# Shaping a nanobody around a helix-borne tryptophan

A tryptophan on one of the target's helices marks this binding site, with glutamates on one side and a lysine farther along on the other. The target is an ABM domain-containing protein from a Pyrinomonadaceae bacterium, and the binder is a 118-residue nanobody. Every structure and outcome here is a prediction, and none rests on measured binding.

Target sequence: MGVAMLLEWPGETQEQYEQLVKVLSLDDNPPEGGMFHVCGPIPGGWRVLEVWESEEAFWRFFNQRLKPAVQQIGIPDMPDPQLFPVHATCVWLAEWDASRTQVDE

Starting nanobody: QVQLVQSGGGLVQAGGSLRLSCAASVRLSIFSYSGWYRQAPGKQRELVADIFSLGSTKYADSGKGRFTISRDNAKNTVYLQMNRLKPEDTAVYYCHAQIKRYGEDEAWGQGTQVTVSS

Structure prediction before any mutation:
Amino acid sequence: MGVAMLLEWPGETQEQYEQLVKVLSLDDNPPEGGMFHVCGPIPGGWRVLEVWESEEAFWRFFNQRLKPAVQQIGIPDMPDPQLFPVHATCVWLAEWDASRTQVDE
Amino acid sequence: QVQLVQSGGGLVQAGGSLRLSCAASVRLSIFSYSGWYRQAPGKQRELVADIFSLGSTKYADSGKGRFTISRDNAKNTVYLQMNRLKPEDTAVYYCHAQIKRYGEDEAWGQGTQVTVSS
């Protein structure tokens, strides 16, 4: 069964997040079993919300790719991810022009 | 340092059962997942079973349907129940845990011999 993951990172900046994305090479090497990723600033930090196919897929990525990348960049105080099982997912997409200037995730 | 102390194991006749225990020096919640590996003489260490933080499990084909991984969070202990044992299950069994926090990746138990006689 799929899992949802929430990670709230005190003190993390947009620049640090973008450095992490580059180190992970997410555009060229998407994580196996990752289904959905959304992120953005919160007061005093950064928030990431993801959906994964399984706990195994998430924890393999976390331990094999995310932890080493975080250590390489030197981002302190990585919090424990909060996981819960996915009961259902549903996506309603608005139809609009997709010419976006946001960083690909 | 996280320490994993194993108990159980020993000699058993084919068709018998054993329960392996692995007591952690810390709460199990610090692990991404934990489980068991085994290594027979002259062979590579192989996965037997994993249990993940929310309780989902993964089993290798060799023990599927005969082996059950479980845990007791109050006792900081992970268990492997092995039923209908076969001579092919003879190996040293190792407890393993993957740690969430960076800087410390994993811990291994000392190993427990399991010998299944025909």
């Amino acid at each position: 069964m799929g899992v949802a993951m929430l990670l709230e990172w005190p003190g993390e900046t947009q620049e640090q997040y973008e450095q992490l994305v580059k180190v992970l090479s997410l555009d060229d090497n998407p994580p196996e079993g990752g289904m959905f990723h959304v992120c953005g600033p919160i007061p005093g930090g950064w928030r990431v919300l993801e959906v994964w196919e399984s706990e195994e897929a998430f924890w393999r990525f976390f331990n094999q790719r995310l932890k080493p990348a975080v250590q390489q960049i030197g981002i302190p105080d990585m919090p424990d991810p909060q996981l819960f099982p996915v009961h259902a997912t549903c996506v309603w997409l608005a139809e609009w022009d997709a010419s976006r200037t946001q960083v690909d995730e | 340092q996280v320490q994993l102390v194993q108990s159980g194991g020993g000699l058993v006749q084919a068709g018998g059962s054993l329960r392996l225990s692995c007591a952690a020096s810390v709460r199990l919640s610090i692990f991404s997942y934990s489980g068991w590996y085994r290594q027979a003489p002259g062979k590579q260490r192989e996965l037997v079973a994993d249990i993940f933080s929310l309780g989902s499990t993964k089993y290798a084909d060799s023990g599927k349907g005969r082996f059950t991984i479980s845990r007791d969070n109050a006792k900081n202990t992970v268990y492997l129940q092995m039923n209908r044992l076969k001579p092919e299950d003879t190996a040293v069994y190792y407890c393993h845990a993957q740690i969430k926090r960076y800087g410390e990746d994993e811990a291994w138990g000392q190993g427990t011999q399991v010998t299944v006689s025909s």

Numbering runs sequentially along each chain and follows no antibody scheme. Residues belong to the nanobody unless marked as the target's. Each design is built on, and compared with, the best one so far, called the working design.

## 1. What does Tyr33Leu + Phe52Ser + Gly55Glu do?

It is predicted to impair binding severely. Tyr33 in CDR1 and Phe52 in CDR2 originally touch target Trp59, and Phe52 also meets target Glu55 and Glu56. The variant has no reliable pose, perhaps because it loses aromatic surface while adding an acid near target Glu55.

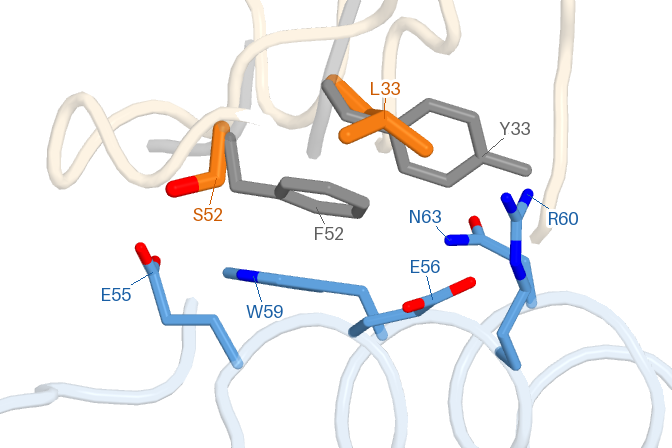
Tyr33Leu and Phe52Ser laid onto the earlier pose near target Glu55, Glu56 and Trp59, with old side chains gray, new ones orange and target residues blue. Throughout, dashed lines are the polar contacts of just the one model drawn; the text counts only contacts that most of the models share.

## 2. How does Gln98Glu + Arg101Asp fare?

Predicted binding is stronger, and this becomes the working design. In CDR3, Glu98 loosens its contact with target Asn63, while position 101 keeps its backbone hydrogen bond to target Lys67. Lys100 gains a salt bridge to target Asp80, and Tyr102 reaches target Pro76 and Asp77. A less positive loop may settle more easily beside the target's lysine.

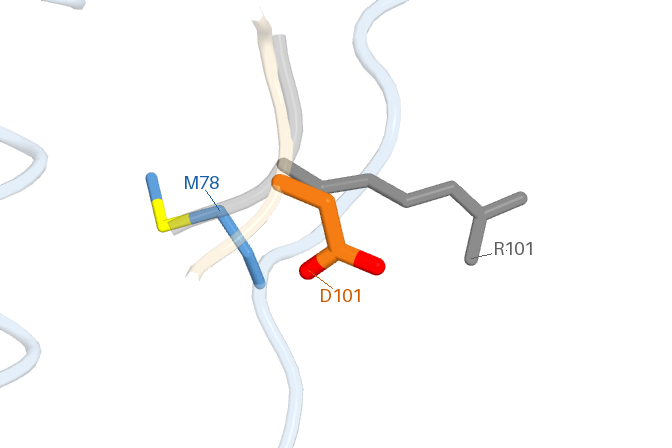
Arg101Asp beside target Met78.

## 3. What comes of Ile30Val + Ser53Ala + Leu54Phe?

Predicted binding is about the same, so the working design stays. Position 30 has no steady contact either way. Ala53 gives up serine's side-chain hydrogen bonds to target Glu55 and Trp59. Phe54 trades contact with target Glu55 and Phe84 for target Trp59 and Gln82. Gains and losses may cancel.

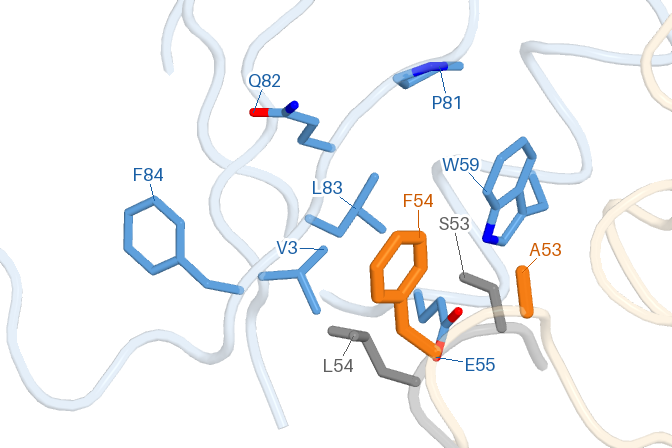
Leu54Phe and Ser53Ala near target Glu55, Trp59, Gln82 and Leu83.

## 4. What is the effect of Gly55Lys?

This is a far poorer predicted binder, with no dependable pose. Gly55 only grazes target Glu55, so contacts explain little. Since glutamate here also belongs to a much poorer design, the CDR2 turn may need glycine's backbone freedom, whatever the replacement's charge.

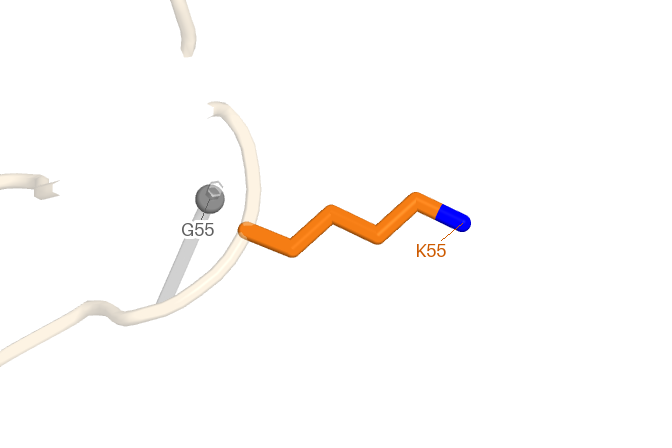
Gly55Lys laid onto the earlier pose, with no target residue close enough to draw.

## 5. How does Ser34Thr + Phe52Tyr + Lys58Asn compare?

The set is predicted to weaken binding and is dropped. Tyr52 keeps phenylalanine's partners, and position 34 still lacks steady contact. Asn58 forfeits the salt bridge to target Glu56, a plausible cost even though it also removes a positive charge near target Arg60.

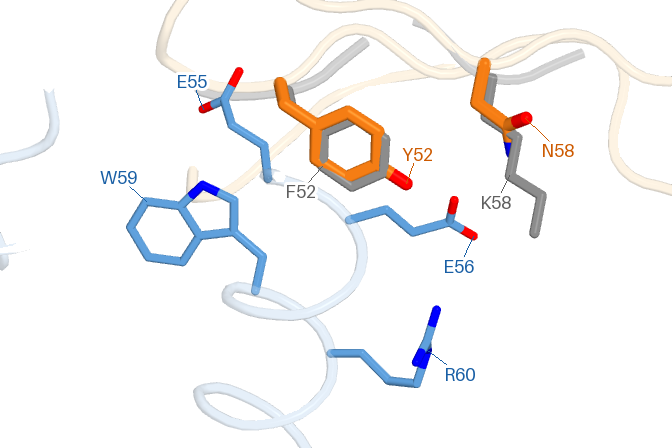
Phe52Tyr and Lys58Asn near target Glu55, Glu56, Trp59 and Arg60.

## 6. What happens with Ser56Glu + Lys100Tyr + Tyr102Arg?

Predicted binding is much weaker, and the pose becomes uncertain. In the working design, Ser56 hydrogen-bonds to target Glu55, Lys100 pairs with target Asp80, and Tyr102 lies against target Val70, Gln71 and Met78. Like-charge repulsion, a lost salt bridge and a lost ring could each contribute.

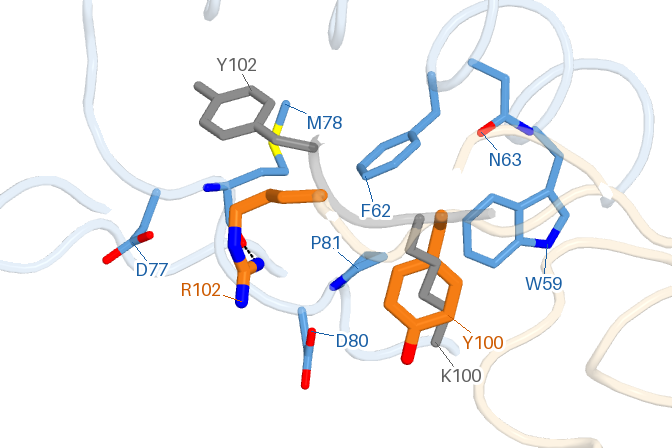
Tyr102Arg and Lys100Tyr near target Trp59, Phe62, Met78 and Asp80.

## 7. Where does Tyr33Arg + Ser53Asn + Ile99Gln lead?

It leads to a far poorer predicted binder that cannot be placed reliably. Tyr33 and Ser53 previously touch target Trp59, and the backbone of Ile99 bonds to target Lys67. Asparagine may crowd the serine's space, though no substitution is isolated.

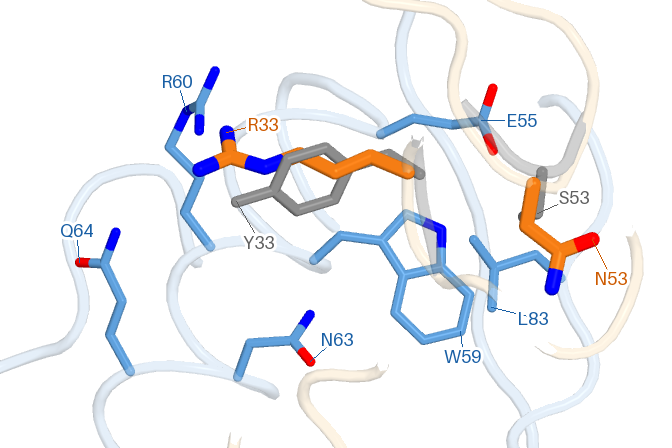
Ser53Asn and Tyr33Arg laid onto the earlier pose near target Glu55, Trp59 and Arg60.

## 8. What does Phe52Val + Asp101Glu change?

The pair is predicted to impair binding greatly, leaving no trustworthy pose. Asp101 bonds to target Lys67 through its backbone, which glutamate could also do. Val52 is the likelier cause, being short for a surface spanning target Glu55, Glu56 and Trp59.

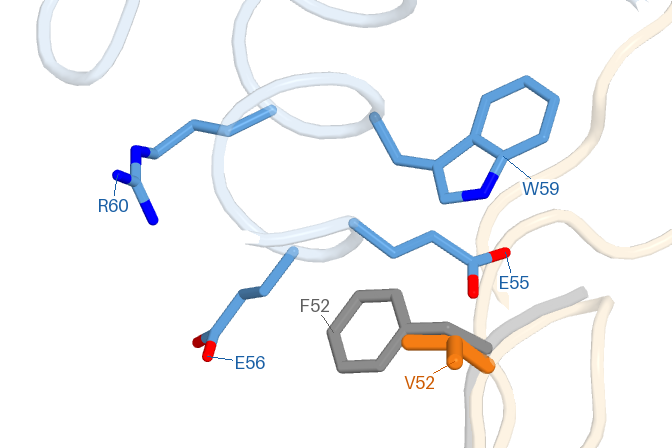
Phe52Val near target Glu55, Glu56 and Trp59.

## 9. How does Ser34Met + Ser53Ala + Ile99Pro perform?

It is predicted to improve binding, and all three substitutions enter the working design. Met34 makes no steady target contact. Ala53 sheds serine's side-chain hydrogen bonds but stays against target Trp59. Pro99 keeps the backbone bond to target Lys67, which gains a salt bridge with Glu98 and loses its bond to Asp101. Tyr33 slips away from target Trp59. Proline may steady CDR3, but the credit is shared.

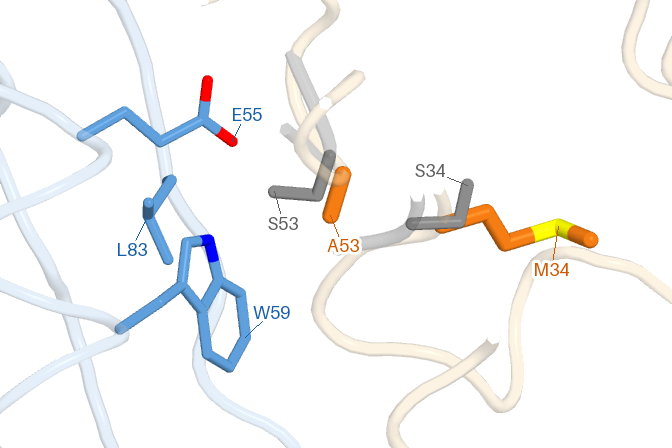
Ser53Ala and Ser34Met, with target Glu55, Trp59 and Leu83.

## 10. What follows from Ser32Asp + Phe52Tyr + Leu54Glu?

Predicted binding is far weaker, with no settled pose. Before the change, Ser32 touches target Trp59 and hydrogen-bonds to target Asn63, while Leu54 rests against target Leu83, Phe84 and Pro85. Tyr52 keeps its contacts in design 5, so suspicion falls on the acids, especially Glu54 between a greasy patch and target Glu55.

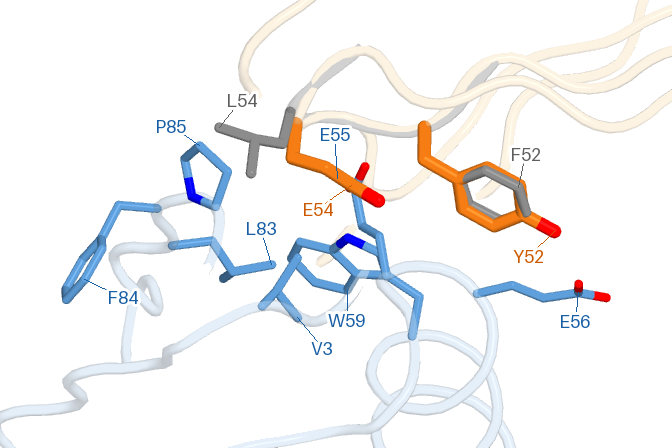
Leu54Glu and Phe52Tyr laid onto the earlier pose near target Glu55, Trp59, Leu83 and Phe84.

## 11. What about Tyr33His + Phe52His?

This design is a much poorer predicted binder, and its placement is unresolved. Tyr33 by now only brushes target Asn63, whereas Phe52 still covers target Trp59. Histidine's smaller, more polar ring may be a poor substitute there.

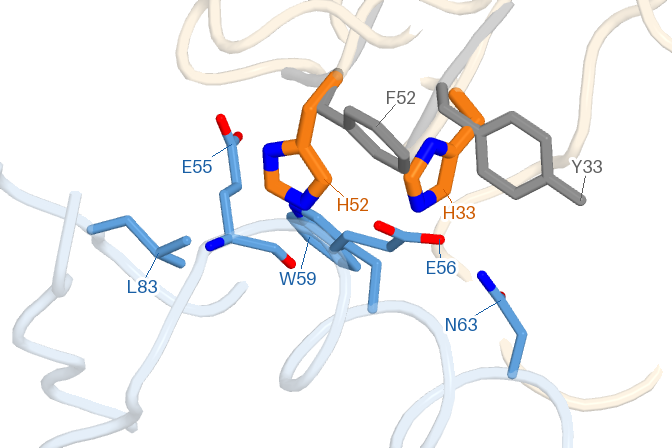
Phe52His and Tyr33His laid onto the earlier pose near target Glu56, Trp59 and Asn63.

## 12. What results from Ser32Lys + Tyr33Leu + Leu54Val?

The combination is predicted to weaken binding sharply, and no clear pose emerges. Lysine may be too long for Ser32's place beside target Trp59 and Asn63, and valine too short to reach target Leu83 and Phe84. Losing Tyr33 could also matter, despite its slight contact.

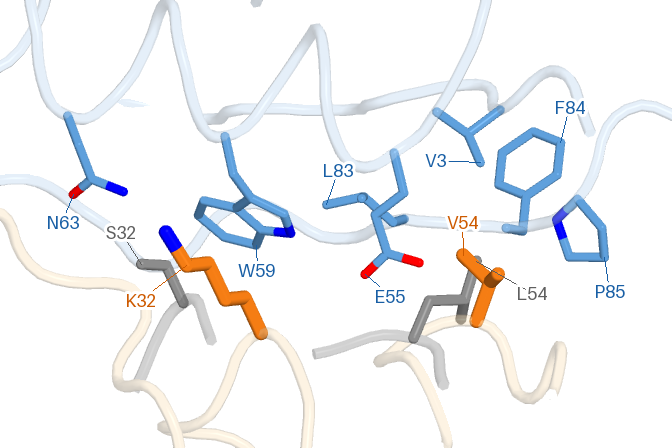
Leu54Val and Ser32Lys near target Trp59, Asn63, Leu83 and Phe84.

## 13. What does Pro99Tyr do by itself?

Predicted binding is weaker, so proline stays. The backbone bond to target Lys67 survives, but Glu98 loses its salt bridge to that lysine and CDR2 loses some packing. New bonds from Tyr33 and Asp50 to target Arg60 apparently do not compensate. This suggests that position 99 acts through loop shape.

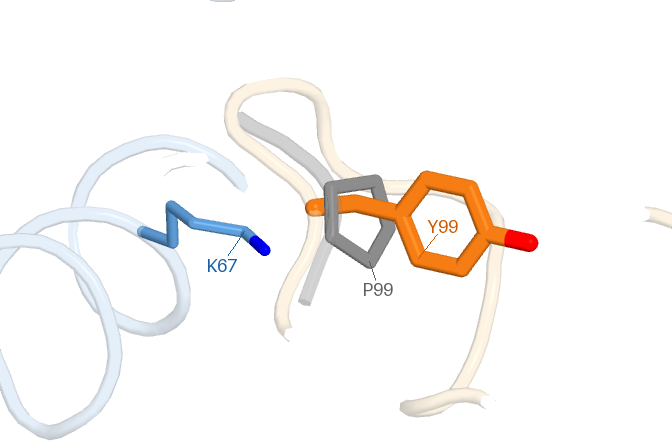
Pro99Tyr beside target Lys67.

## 14. What does Leu54Phe do by itself?

It is predicted to strengthen binding and joins the working design. Phe54 keeps the backbone bond to target Glu55 and the contact with target Leu83, exchanging target Phe84 and Pro85 for target Trp59 and Gln82. The ring seems to span helix and strand better than leucine. Design 3 shows no net gain with this substitution, but has different accompanying residues.

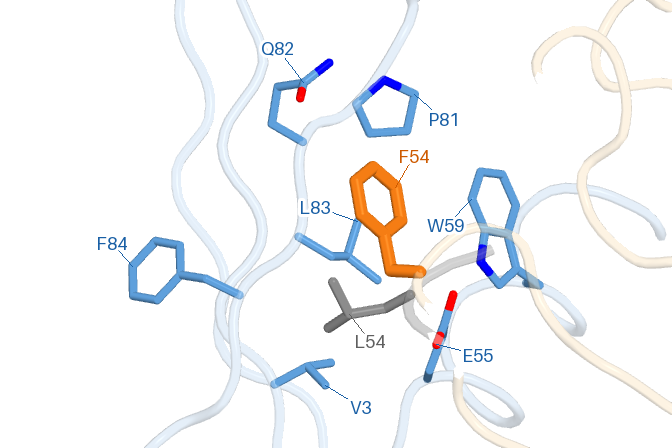
Leu54Phe among target Glu55, Trp59, Gln82 and Leu83.

## 15. How does Phe52Lys + Tyr102Ile turn out?

It is a far poorer predicted binder, lacking a credible pose. Phe52's ring is lost from beside target Trp59. Tyr102 previously nestles among target Lys67, Val70, Gln71 and Met78 and hydrogen-bonds to the backbone of target Ile75 and Pro76. Isoleucine offers neither that reach nor a hydroxyl.

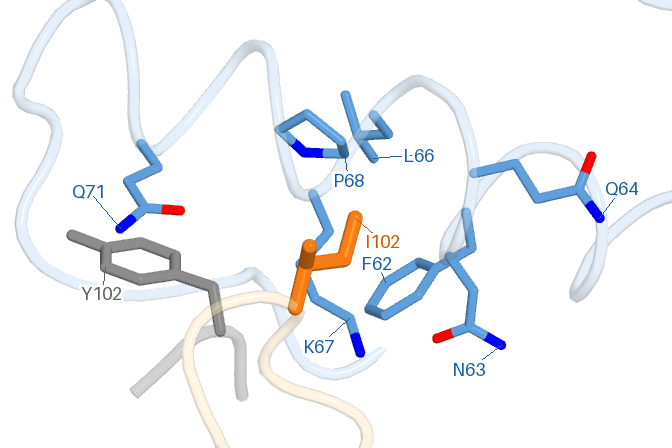
Tyr102Ile laid onto the earlier pose near target Lys67 and Gln71.

## 16. What is the outcome of Phe54Leu + Pro99Asn + Asp101Arg?

Predicted binding is much weaker. Arg101 forms a salt bridge to target Asp77, and Asn99 keeps the backbone bond to target Lys67. However, Leu54 lets go of target Trp59 and Gln82, and Lys100 leaves target Phe62. The added charge pair apparently cannot offset poorer packing and, possibly, a looser loop.

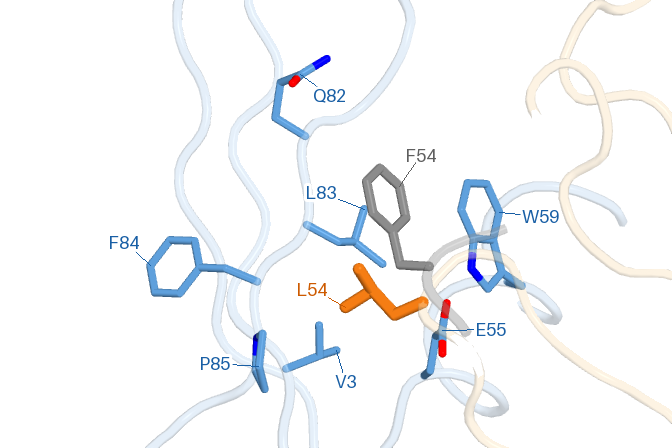
Phe54Leu near target Glu55, Trp59, Leu83 and Phe84.

## 17. What does Ser32Gly + Phe52Asp + Phe54Asp bring?

It is predicted to impair binding heavily, and the pose is undetermined. All three original residues touch target Trp59. The substitutions strip away that cover and put acids near target Glu55 and Glu56, where repulsion is likely.

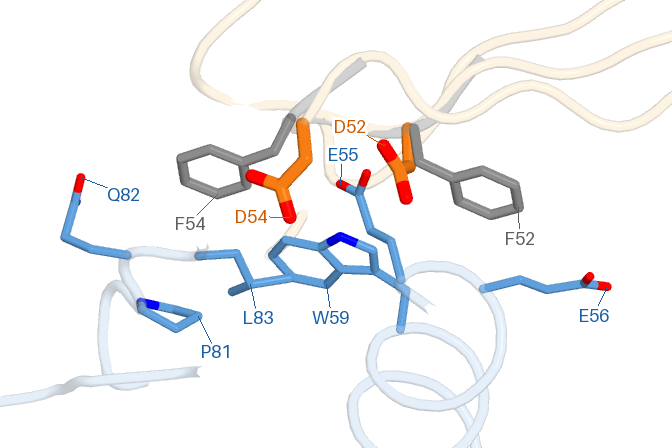
Phe54Asp and Phe52Asp laid onto the earlier pose near target Glu55, Glu56 and Trp59.

## 18. How does Phe52Asp + Ser56Phe behave?

Predicted binding is again far weaker, without a convincing pose. Asp52 replaces a ring with a like charge beside the target's glutamates, and Phe56 cannot make serine's side-chain hydrogen bond to target Glu55. A ring at 56 does not appear to replace one at 52.

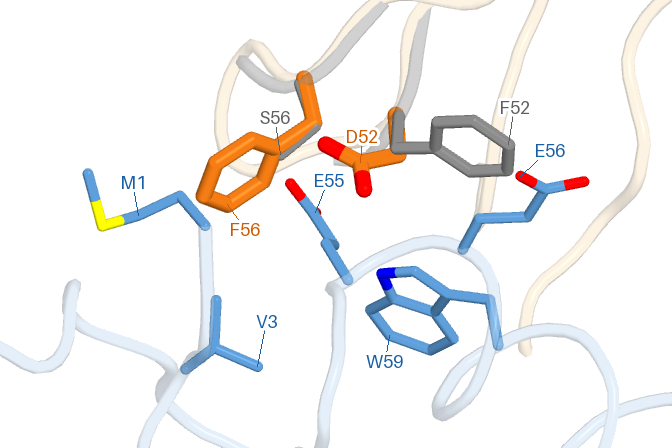
Phe52Asp and Ser56Phe laid onto the earlier pose near target Glu55, Glu56 and Trp59.

## 19. What happens with Phe54Trp + Glu98Ala?

The result is a much poorer predicted binder whose position is in doubt. Tryptophan may overfill Phe54's space between target Trp59 and Leu83, and alanine cannot keep Glu98's salt bridge to target Lys67. Either could be responsible.

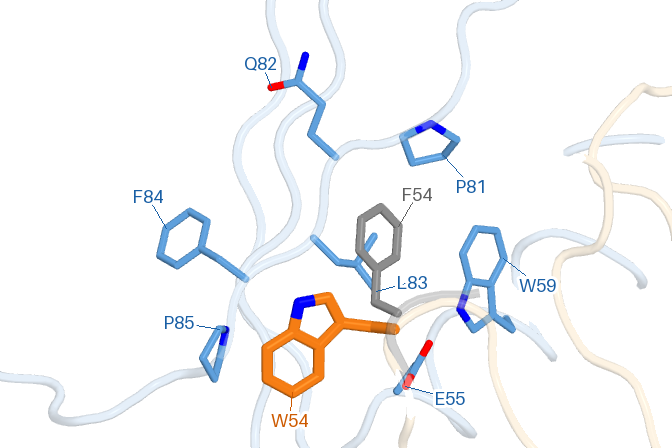
Phe54Trp near target Trp59, Gln82, Leu83 and Phe84.

## What does this target want from a binder?

Design 14 is the best overall, a far better predicted binder than the start, with a confidently modelled interface. It carries Ser34Met + Ser53Ala + Leu54Phe + Gln98Glu + Ile99Pro + Arg101Asp.

Final nanobody: QVQLVQSGGGLVQAGGSLRLSCAASVRLSIFSYMGWYRQAPGKQRELVADIFAFGSTKYADSGKGRFTISRDNAKNTVYLQMNRLKPEDTAVYYCHAEPKDYGEDEAWGQGTQVTVSS

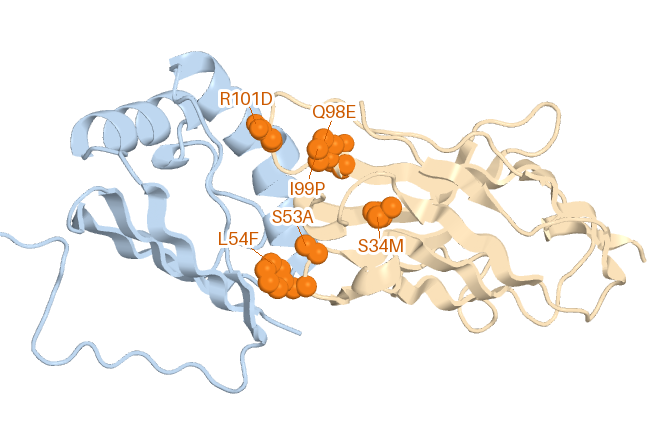
The final complex, with the target pale blue, the binder pale orange and side chains that differ from the start as orange spheres.

Around target Trp59, the predictions favor phenylalanines at 52 and 54, with small residues at 32 and 53. The rest of CDR2 suits the target's acidic edge: glycine at 55 for the turn, serine at 56 to hydrogen-bond with target Glu55, and lysine at 58 to pair with target Glu56.

In CDR3, they favor Glu98 opposite target Lys67, Lys100 opposite target Asp80, and proline between them, probably to hold the loop's shape. Tyr102 supplies both a ring for the patch around target Val70 and Met78 and hydrogen bonding to the target's backbone.

The predictions disfavor replacing Gly55 or Pro99, as well as designs that put acids in CDR2, remove the rings at 33, 52 or 102, or give up the salt bridges. Only the preferences at 54, 55 and 99 are backed by single substitutions; the others are inferred from combinations and modelled contacts.